Student: How does an antibody grip a surface where greasy leucine, proline and valine side chains lie among charged arginines and a glutamate? That is the problem at this site on bacterial small ribosomal subunit protein uS8.

Target sequence: MSQTDPIAELLTRLRNAMRARYNQVEVAHSRLREAICRVLLAEGFLASIETAGEGYKKKLVLSLRYSVAREPIIKGIERVSRPSIRRYAGSKTMPRVSGGLGVHVVTTPLGVMTDREARHRNVGGEVLFKVW

Starting antibody Fv: VH: EVQLVESGGGLVQPGGSLRLSCAASGFSLGENSIHWVRQSPGKGLEWVARINVLLGRTRYADSVKGRFTISADTSKNTAYLQMNSLRAEDTAIYYCSRFELGDSTGADYWGQGTLVTVSS VL: DIQMTQSPILLSASVGDRVTITCRASQDIKNALAWYQQRTNGSPRLLIYSADTLYSGVPSRFSGSRSGTDFTLTISSLQPEDEADYYCQQYLSSSGTFGAGTKVEIK

Computed backbone of the complex, before any changes:
Amino acid sequence: MSQTDPIAELLTRLRNAMRARYNQVEVAHSRLREAICRVLLAEGFLASIETAGEGYKKKLVLSLRYSVAREPIIKGIERVSRPSIRRYAGSKTMPRVSGGLGVHVVTTPLGVMTDREARHRNVGGEVLFKVW
Amino acid sequence: EVQLVESGGGLVQPGGSLRLSCAASGFSLGENSIHWVRQSPGKGLEWVARINVLLGRTRYADSVKGRFTISADTSKNTAYLQMNSLRAEDTAIYYCSRFELGDSTGADYWGQGTLVTVSS
Amino acid sequence: DIQMTQSPILLSASVGDRVTITCRASQDIKNALAWYQQRTNGSPRLLIYSADTLYSGVPSRFSGSRSGTDFTLTISSLQPEDEADYYCQQYLSSSGTFGAGTKVEIK
């Protein structure tokens, strides 16, 4: 088992870049990483996404988002690695982030999406992480 | 260039064991599901097993549960199907295929297949 | 368990014909359906995913559609190289169930 956790790596790079107040962070491209970042963009946690390079050198360039007071819009980001939720279906079983202001990002047979979108589309999935 | 290459098929007696390999190139197993699908002579496609390396999840068809084990070695970018307690009805061409976790593309790449024959 | 009922089992048509193959799912699978082509002695090849999205590199004469739990693969103008077996697969559930297949023959 020589696995790296590419989700945890992405989250750590985002977390570190926001702590340092960088305007951008680059990550290696993958379809999974791009799908996750596009959900973060659609939910307002990122300012923009660009791809750069080609082939194995392809990367995502993520513009981080800050308030007027220069505080990160992402307040927290936490890998959800427990296998306690095996099936997500509809609005009744998909977990909610406390207070309703953040989201869980889930992988489903229909793609990577938020817990809200998964409930709307009535599809179950696996929770990757939460962000608020 | 994405490529999947199966190997390890052959002739085996009922009750025997065989290990299939699926060597991947051009993509990382850790960001994909690898599926095994078999096709008996003159018959259609039957899903056998899948592994999602990222989430550490495996699933099996009822017909093979308890006898087959799917695994992956990301350092070799290779998935495996360990087949134990083989039966005549396990005779088939075994394909490995890729499902991307980021997109809902179905099985977009398939290997050439490896033949497993279970006969006394 | 989600069953996929594919029809017809055998289809004989001439070059240039419009060909239609149907799959019915036993329950709602949303748009999580793929179509595959398998030529004699070949591996399956993805044609259509998400019910109606053409996979990269697949000729535009292939198209897919969905009406509820009924799914259709259409070849607008059959070509000689389209002689093959065709399979649908649902991938909403973990089992990834295939239809029984349709053999398309050139007259």
């Amino acid at each position: 088992m020589s696995q790296t956790d590419p989700i945890a790596e992405l989250l750590t790079r985002l977390r570190n870049a926001m702590r340092a107040r960088y305007n951008q962070v680059e990550v290696a491209h993958s379809r999974l990483r791009e799908a996750i970042c596009r959900v973060l963009l659609a939910e307002g946690f990122l300012a923009s996404i660009e791809t750069a390079g080609e082939g194995y050198k392809k990367k995502l360039v993520l513009s981080l988002r800050y308030s007027v007071a220069r505080e990160p819009i992402i307040k927290g980001i936490e890998r959800v690695s427990r296998p306690s939720i095996r099936r997500y279906a509809g609005s009744k079983t998909m977990p909610r982030v406390s207070g309703g202001l953040g989201v869980h990002v889930v992988t489903t047979p229909l793609g990577v999406m938020t817990d809200r979108e998964a409930r709307h589309r009535n599809v179950g999935g696996e929770v990757l992480f939460k962000v608020w | 260039e994405v490529q999947l290459v199966e190997s390890g098929g052959g002739l085996v007696q009922p009750g025997g064991s065989l290990r299939l390999s699926c060597a991947a190139s051009g993509f990382s197993l850790g960001e994909n599901s690898i599926h095994w699908v078999r096709q008996s002579p003159g018959k259609g496609l039957e899903w056998v097993a899948r592994i999602n390396v990222l989430l550490g999840r495996t699933r099996y068809a009822d017909s093979v549960k308890g006898r087959f084990t799917i695994s992956a070695d990301t350092s070799k970018n290779t998935a495996y199907l360990q087949m134990n307690s083989l039966r005549a009805e396990d005779t088939a061409i075994y394909y490995c295929s890729r499902f991307e976790l980021g997109d809902s593309t179905g099985a977009d790449y398939w290997g050439q297949g490896t033949l497993v024959t279970v006969s006394s | 368990d989600i069953q996929m009922t594919q029809s017809p089992i055998l289809l004989s048509a001439s070059v240039g014909d419009r060909v239609t193959i149907t799959c019915r799912a036993s329950q709602d699978i949303k748009n999580a359906l793929a179509w595959y082509q398998q030529r004699t002695n070949g591996s399956p090849r993805l044609l259509i995913y998400s019910a109606d999205t053409l996979y990269s590199g697949v000729p535009s004469r292939f198209s897919g559609s969905r009406s509820g739990t009924d799914f259709t693969l259409t070849i607008s103008s059959l070509q000689p190289e389209d002689e093959a077996d065709y399979y649908c697969q649902q991938y909403l559930s973990s089992s990834g169930t295939f239809g029984a297949g349709t053999k398309v023959e050139i007259k």

Tutor: It has to cover nonpolar patches without stranding charges away from water. Every structure and outcome we discuss is computed, and none is measured. Antibody residues carry HC or LC, for heavy or light chain, and are numbered sequentially along each; unlabelled residues are the target's. Each design is compared with the reference, the best so far.

Student: What does HC Leu101Asp, in CDR-H3, do to the starting antibody?

Tutor: It is predicted to be harmful. The leucine lightly brushes Leu32, Thr107 and Val112, and with aspartate there is no reliable bound pose. A carboxylate probably pays too much to shed water in such nonpolar surroundings.

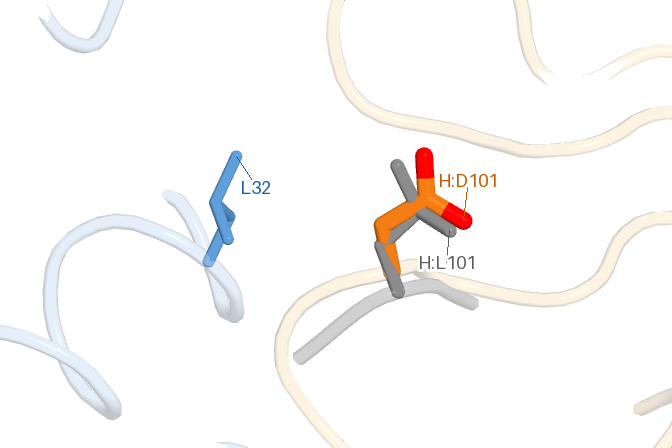
HC Leu101Asp beside Leu32, with the old side chain gray, the new one orange and target residues blue. In every panel, a dashed line is a polar contact in that particular model; the discussion ignores those that don't recur across predictions.

Student: And HC Gly30Leu, in CDR-H1?

Tutor: Predicted binding is improved, making this the reference. Glycine only grazes Pro6, whereas leucine rests against Gln3, Thr4 and Pro6, plausibly covering surface that was left bare. Elsewhere, HC Arg57 meets Tyr88, HC Ser104 meets Pro109, and HC Arg59 no longer sits near the like-charged Arg86.

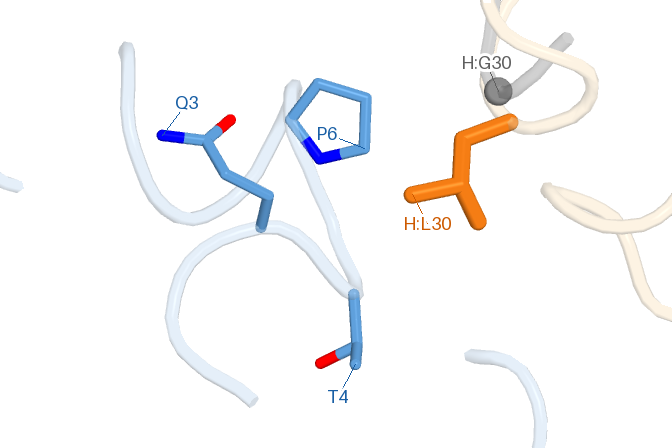
HC Gly30Leu with Gln3, Thr4 and Pro6.

Student: What about HC Leu55Phe/Phe99Arg/Ser104Gly, spanning CDR-H2 and CDR-H3?

Tutor: The calculation favors the trio, which is carried forward. HC Phe55 keeps the leucine's contacts with Thr107 and Glu126 and its backbone hydrogen bond to Arg86, while its broader ring also reaches Ser81 and Leu128. HC Arg99 just reaches Pro109, where the phenylalanine had no steady partner, and HC Gly104 trades the serine's packing on Pro109 for glancing contact from Pro109 to Gly111. HC Asp103 gains a salt bridge to Arg31, and LC Leu92 loosens from Pro109. The ring is an appealing explanation, but no substitution can be credited alone.

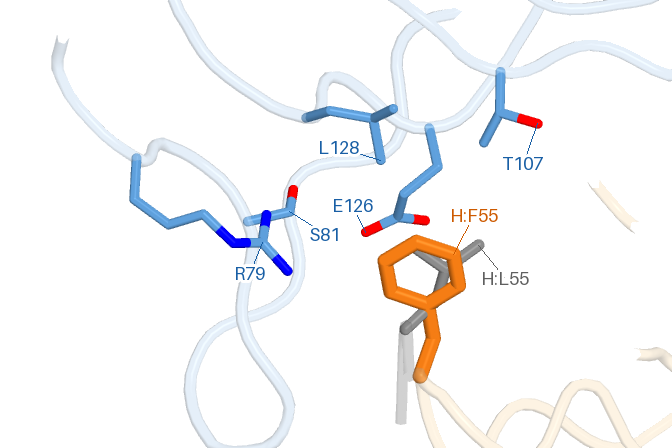
HC Leu55Phe among Arg79, Ser81, Thr107, Glu126 and Leu128.

Student: How does HC Phe55Ser/Arg57His/Gly104Leu fare, in the same loops?

Tutor: It is predicted to impair binding severely, and no dependable pose emerges. It removes the ring lying across the target's strands, replaces the arginine that pairs with Glu126 and leans on Tyr88, and adds bulk near Leu110. Any of these could be responsible.

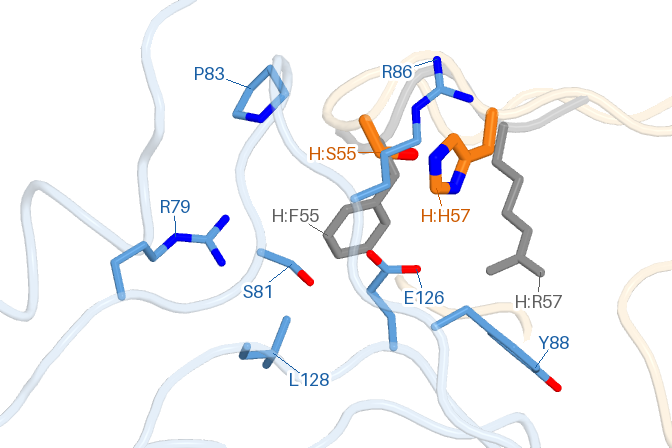
HC Phe55Ser/Arg57His placed on the reference's pose, near Ser81, Tyr88, Glu126 and Leu128.

Student: What happens with LC Ala32Arg, in CDR-L1?

Tutor: The calculation strongly disfavors it. Alanine only skims Leu110, and the arginine design finds no convincing pose. A long, charged side chain may simply not fit against this largely nonpolar loop.

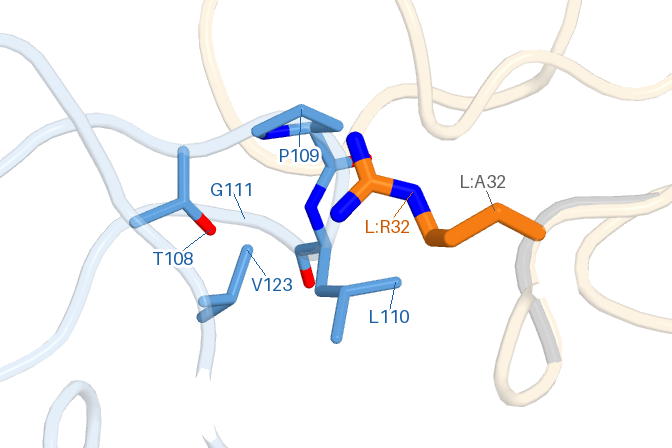
LC Ala32Arg placed on the reference's pose, near Pro109, Leu110 and Val123.

Student: HC Glu100Asp shortens a CDR-H3 acid by one methylene. What follows?

Tutor: Predicted binding is greatly improved, and this becomes the reference. Both acids lie against Arg31 and form a salt bridge with it. HC Thr105 now hydrogen-bonds to Arg31 too, although HC Phe55 loses its backbone bond to Arg86 and HC Arg57 leaves Tyr88. The shorter, less flexible acid may hold Arg31 where the rest of the loop can reach it, though the contacts hardly explain so large a gain.

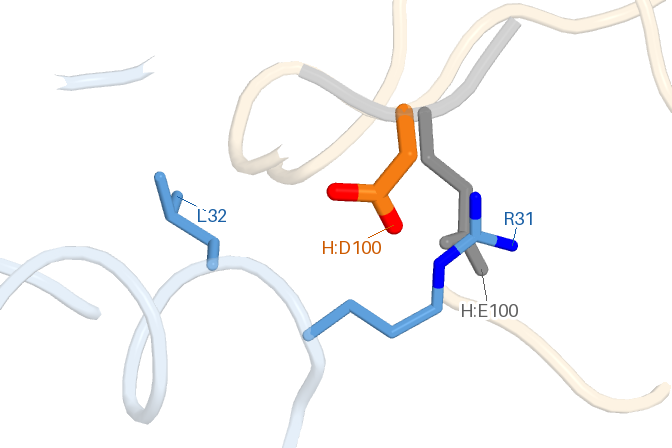
HC Glu100Asp with Arg31 and Leu32.

Student: And HC Leu101Val, next door?

Tutor: That is predicted to be very harmful. In the reference, the leucine nestles against Leu32 while its backbone hydrogen-bonds to Thr107. Valine keeps the bond but loses Leu32, and new contact between HC Asp103 and Arg31 does not compensate. Taken with the aspartate result, this suggests the position needs both nonpolar character and reach.

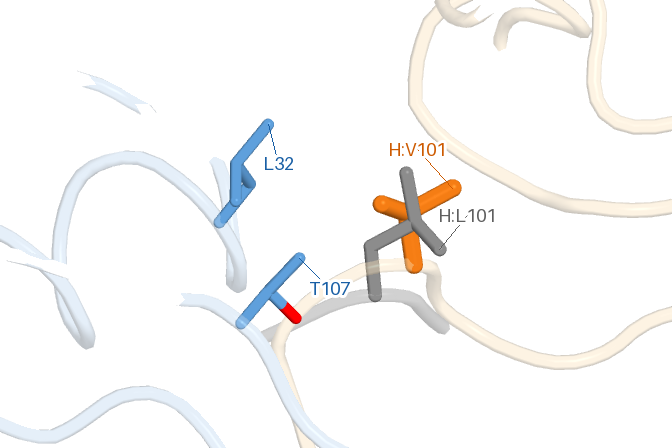
HC Leu101Val with Leu32 and Thr107.

Student: What does LC Lys30Arg do in CDR-L1?

Tutor: Predicted binding is essentially unchanged, so lysine stays. Lysine lies along Leu110 and Asn122. Arginine keeps Asn122 and hydrogen-bonds to the backbone of Arg121 and Asn122, but gives up Leu110, while LC Tyr91 picks up Pro109. It looks like an even trade, perhaps because water could make those hydrogen bonds just as well.

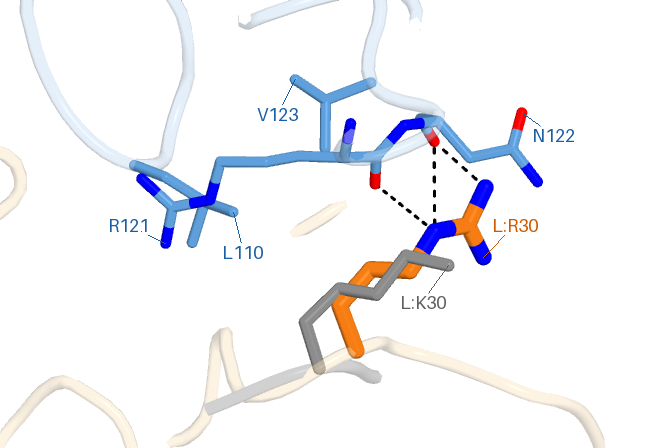
LC Lys30Arg with Leu110, Arg121, Asn122 and Val123.

Student: And its neighbor, LC Asn31Thr?

Tutor: It is predicted to be harmless, with no gain to carry forward. Asparagine grazes Leu110 and Arg121, threonine only Leu110, so little seems at stake. Farther off, HC Phe55 meets Ser81 and HC Arg57 moves against the like-charged Arg86, with no evident net effect.

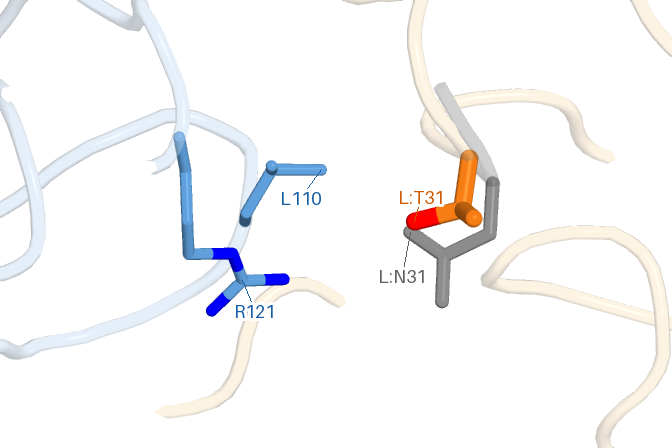
LC Asn31Thr near Leu110 and Arg121.

Student: How about HC Gly102Phe, in CDR-H3?

Tutor: Predicted binding is sharply reduced. The glycine makes a backbone-to-backbone hydrogen bond with Val112. Phenylalanine preserves it and adds contact with Leu32, Thr107 and Val112, but HC Glu31 comes off Pro6. The ring may crowd the interface or strain a loop shape that suits glycine. More contact need not mean a better fit.

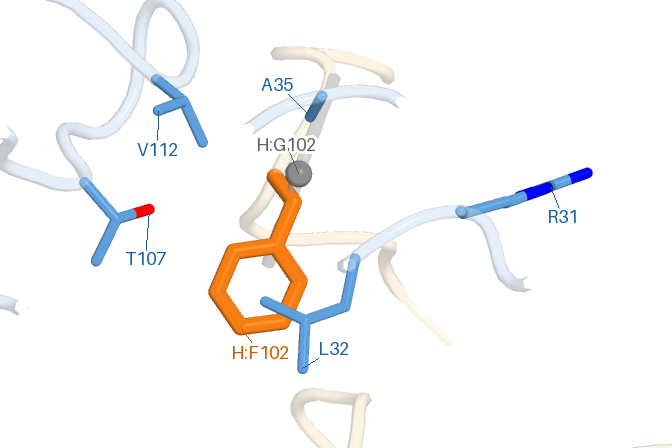
HC Gly102Phe among Arg31, Leu32, Thr107 and Val112.

Student: What comes of HC Glu31Lys, in CDR-H1?

Tutor: This substitution is heavily disfavored by the calculation. The glutamate lies against Pro6 and Leu32, hydrogen-bonds to Ser30 and forms a salt bridge with Arg33. With lysine, no trustworthy pose remains, presumably because attraction to Arg33 turns into repulsion.

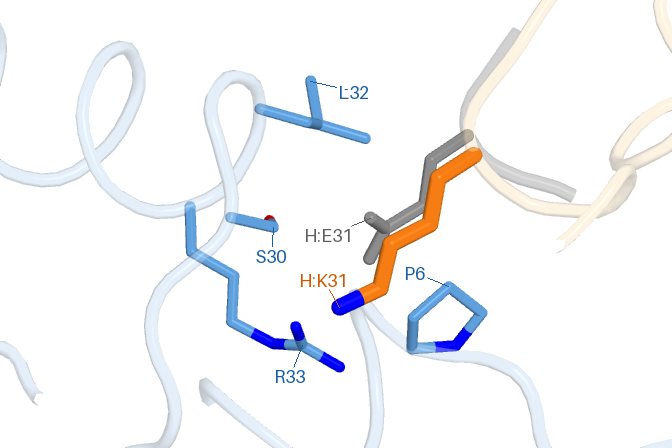
HC Glu31Lys placed on the reference's pose, near Pro6, Ser30, Leu32 and Arg33.

Student: And HC Glu31Trp/Asp103Ser/Thr105Gln, across CDR-H1 and CDR-H3?

Tutor: Together they are predicted to impair binding greatly. Tryptophan covers Pro6, Ser30 and Arg33, but lacks the glutamate's hydrogen bond and salt bridge. HC Ser103 merely brushes Gly111 where aspartate paired with Arg31, and HC Gln105 drops the threonine's hydrogen bond to that arginine. The bond from HC Gly102 to Val112 goes too. Losing partners for both arginines is a likely cause, though the blame cannot be divided.

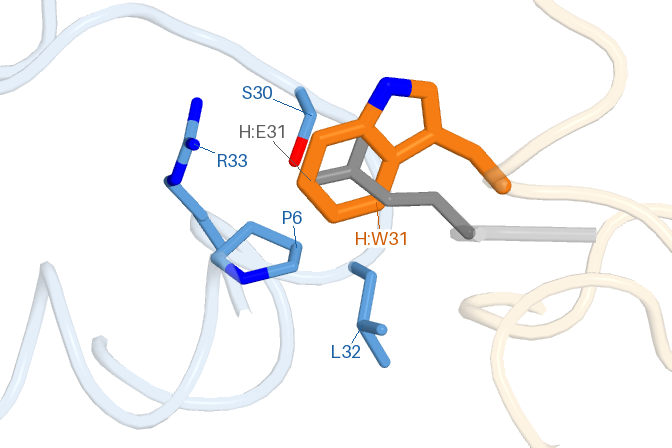
HC Glu31Trp with Pro6, Ser30, Leu32 and Arg33.

Student: What about HC Val53Pro, in CDR-H2?

Tutor: It leaves predicted binding about the same, and valine is retained. Neither residue touches the target steadily, and HC Arg59 drifts near Arg86 without apparent cost. The loop seems to accept proline's rigid ring.

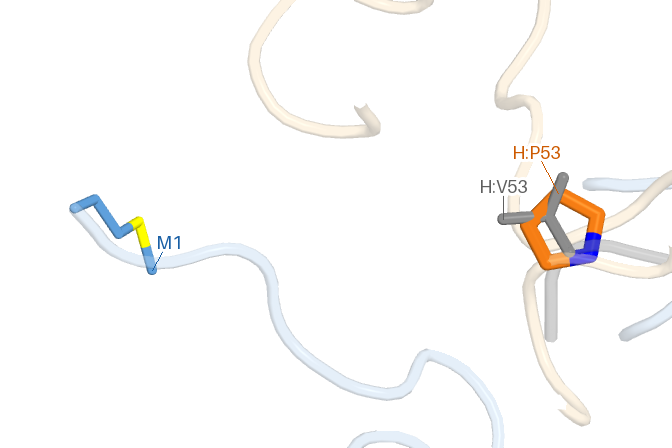
HC Val53Pro with the target's Met1.

Student: And HC Val53Phe?

Tutor: Phenylalanine is predicted to be harmful. It has no steady target contact either, so the contacts do not explain the result. Its bulk might disturb the antibody's own loops.

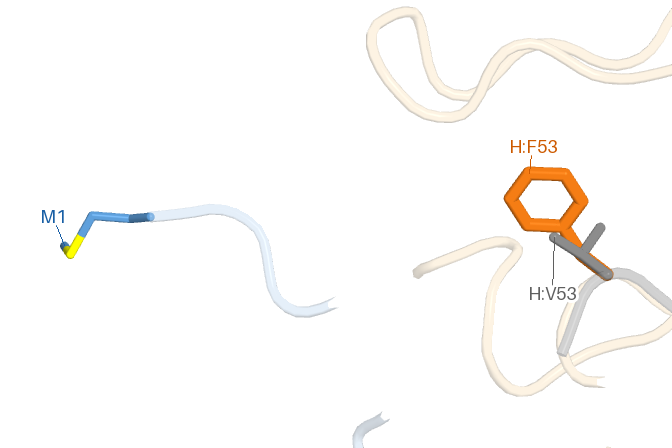
HC Val53Phe with the target's Met1.

Student: What does HC Asp108Ser do, at the base of CDR-H3?

Tutor: Predicted binding is reduced by a wide margin. The aspartate forms a salt bridge with Arg31, which serine cannot replace. HC Asp100 also loses its salt bridge, HC Thr105 its hydrogen bond to Arg31, and HC Gly102 its bond to Val112. This suggests a cooperative network in which one acid helps position the whole loop.

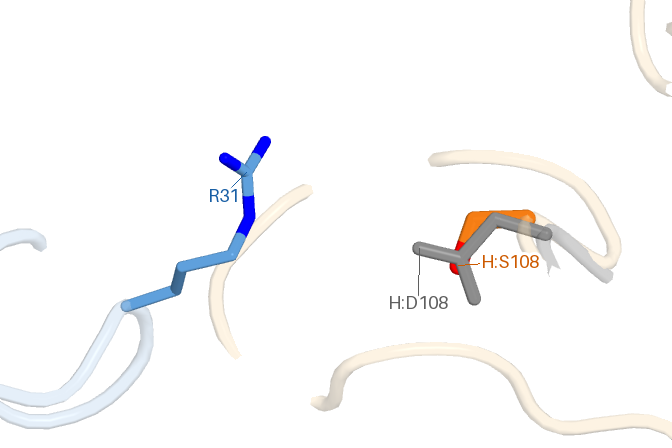
HC Asp108Ser with Arg31.

Student: How does HC Val53Thr/Arg59Pro in CDR-H2 fare together with LC Leu92Phe in CDR-L3?

Tutor: The combination is disfavored by the calculation. LC Phe92 settles on Val123, where leucine only skimmed Pro109, Leu110 and Val123, and LC Tyr91 gains Pro109. Neither heavy-chain position has a steady target contact before or after, so the contacts offer no clear cause. Proline might distort the strand flanking the loop, but its effect is not isolated.

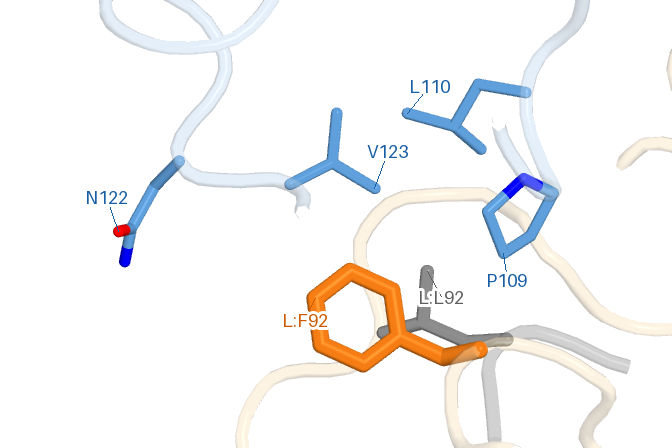
LC Leu92Phe near Pro109, Leu110, Asn122 and Val123.

Student: And HC Gly102Ser, in CDR-H3?

Tutor: It is predicted to impair binding, though less than phenylalanine does. Serine keeps the backbone bond to Val112 and presses on Arg31 and Leu32, while HC Leu54 gains Ile7. However, HC Thr105 loses its hydrogen bond to Arg31. Even a small side chain seems to disturb this snug spot.

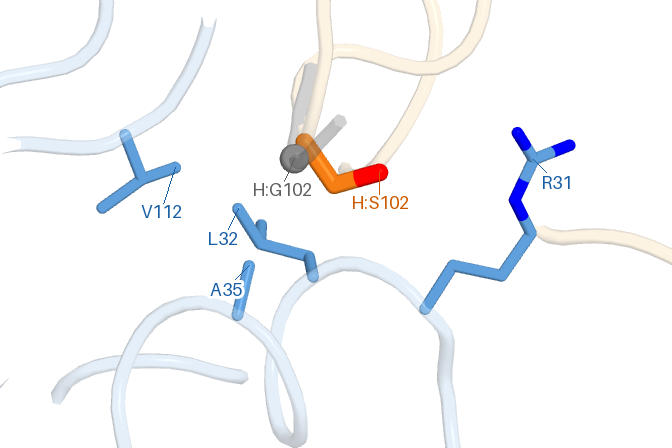
HC Gly102Ser among Arg31, Leu32, Ala35 and Val112.

Student: Which design comes out best overall?

Tutor: The one carrying HC Gly30Leu/Leu55Phe/Phe99Arg/Glu100Asp/Ser104Gly, with the light chain unaltered. Its predicted binding is greatly improved over the start, and its modelled interface is confident.

Final sequence: VH: EVQLVESGGGLVQPGGSLRLSCAASGFSLLENSIHWVRQSPGKGLEWVARINVLFGRTRYADSVKGRFTISADTSKNTAYLQMNSLRAEDTAIYYCSRRDLGDGTGADYWGQGTLVTVSS VL: DIQMTQSPILLSASVGDRVTITCRASQDIKNALAWYQQRTNGSPRLLIYSADTLYSGVPSRFSGSRSGTDFTLTISSLQPEDEADYYCQQYLSSSGTFGAGTKVEIK

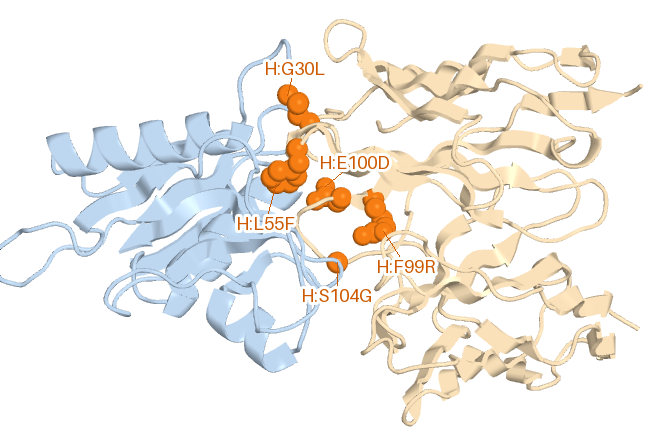
The whole final complex, with the target pale blue, the antibody pale orange and side chains that differ from the start as orange spheres.

Student: So what does this target want from a binder?

Tutor: Above all, the predictions favor acidic partners for its arginines. Arg31 is held by HC Asp100, HC Asp103 and HC Asp108, with a hydrogen bond from HC Thr105, and aspartate is preferred to glutamate at HC 100. Arg33 pairs with HC Glu31, while the target's own acid, Glu126, meets HC Arg57.

Between the charges, they favor well-fitted nonpolar side chains: HC Leu30 on Pro6, HC Leu101 on Leu32 and, though never tested alone, HC Phe55 across Thr107, Glu126 and Leu128. Glycine is preferred at HC 102, where the backbone meets Val112. LC 30 accepts lysine or arginine, and LC 31 asparagine or threonine.

They disfavor reversing the charge at HC 31, removing the acid at HC 108, shortening or charging HC 101, adding a side chain at HC 102, and placing a bulky ring at HC 53 or arginine at LC 32.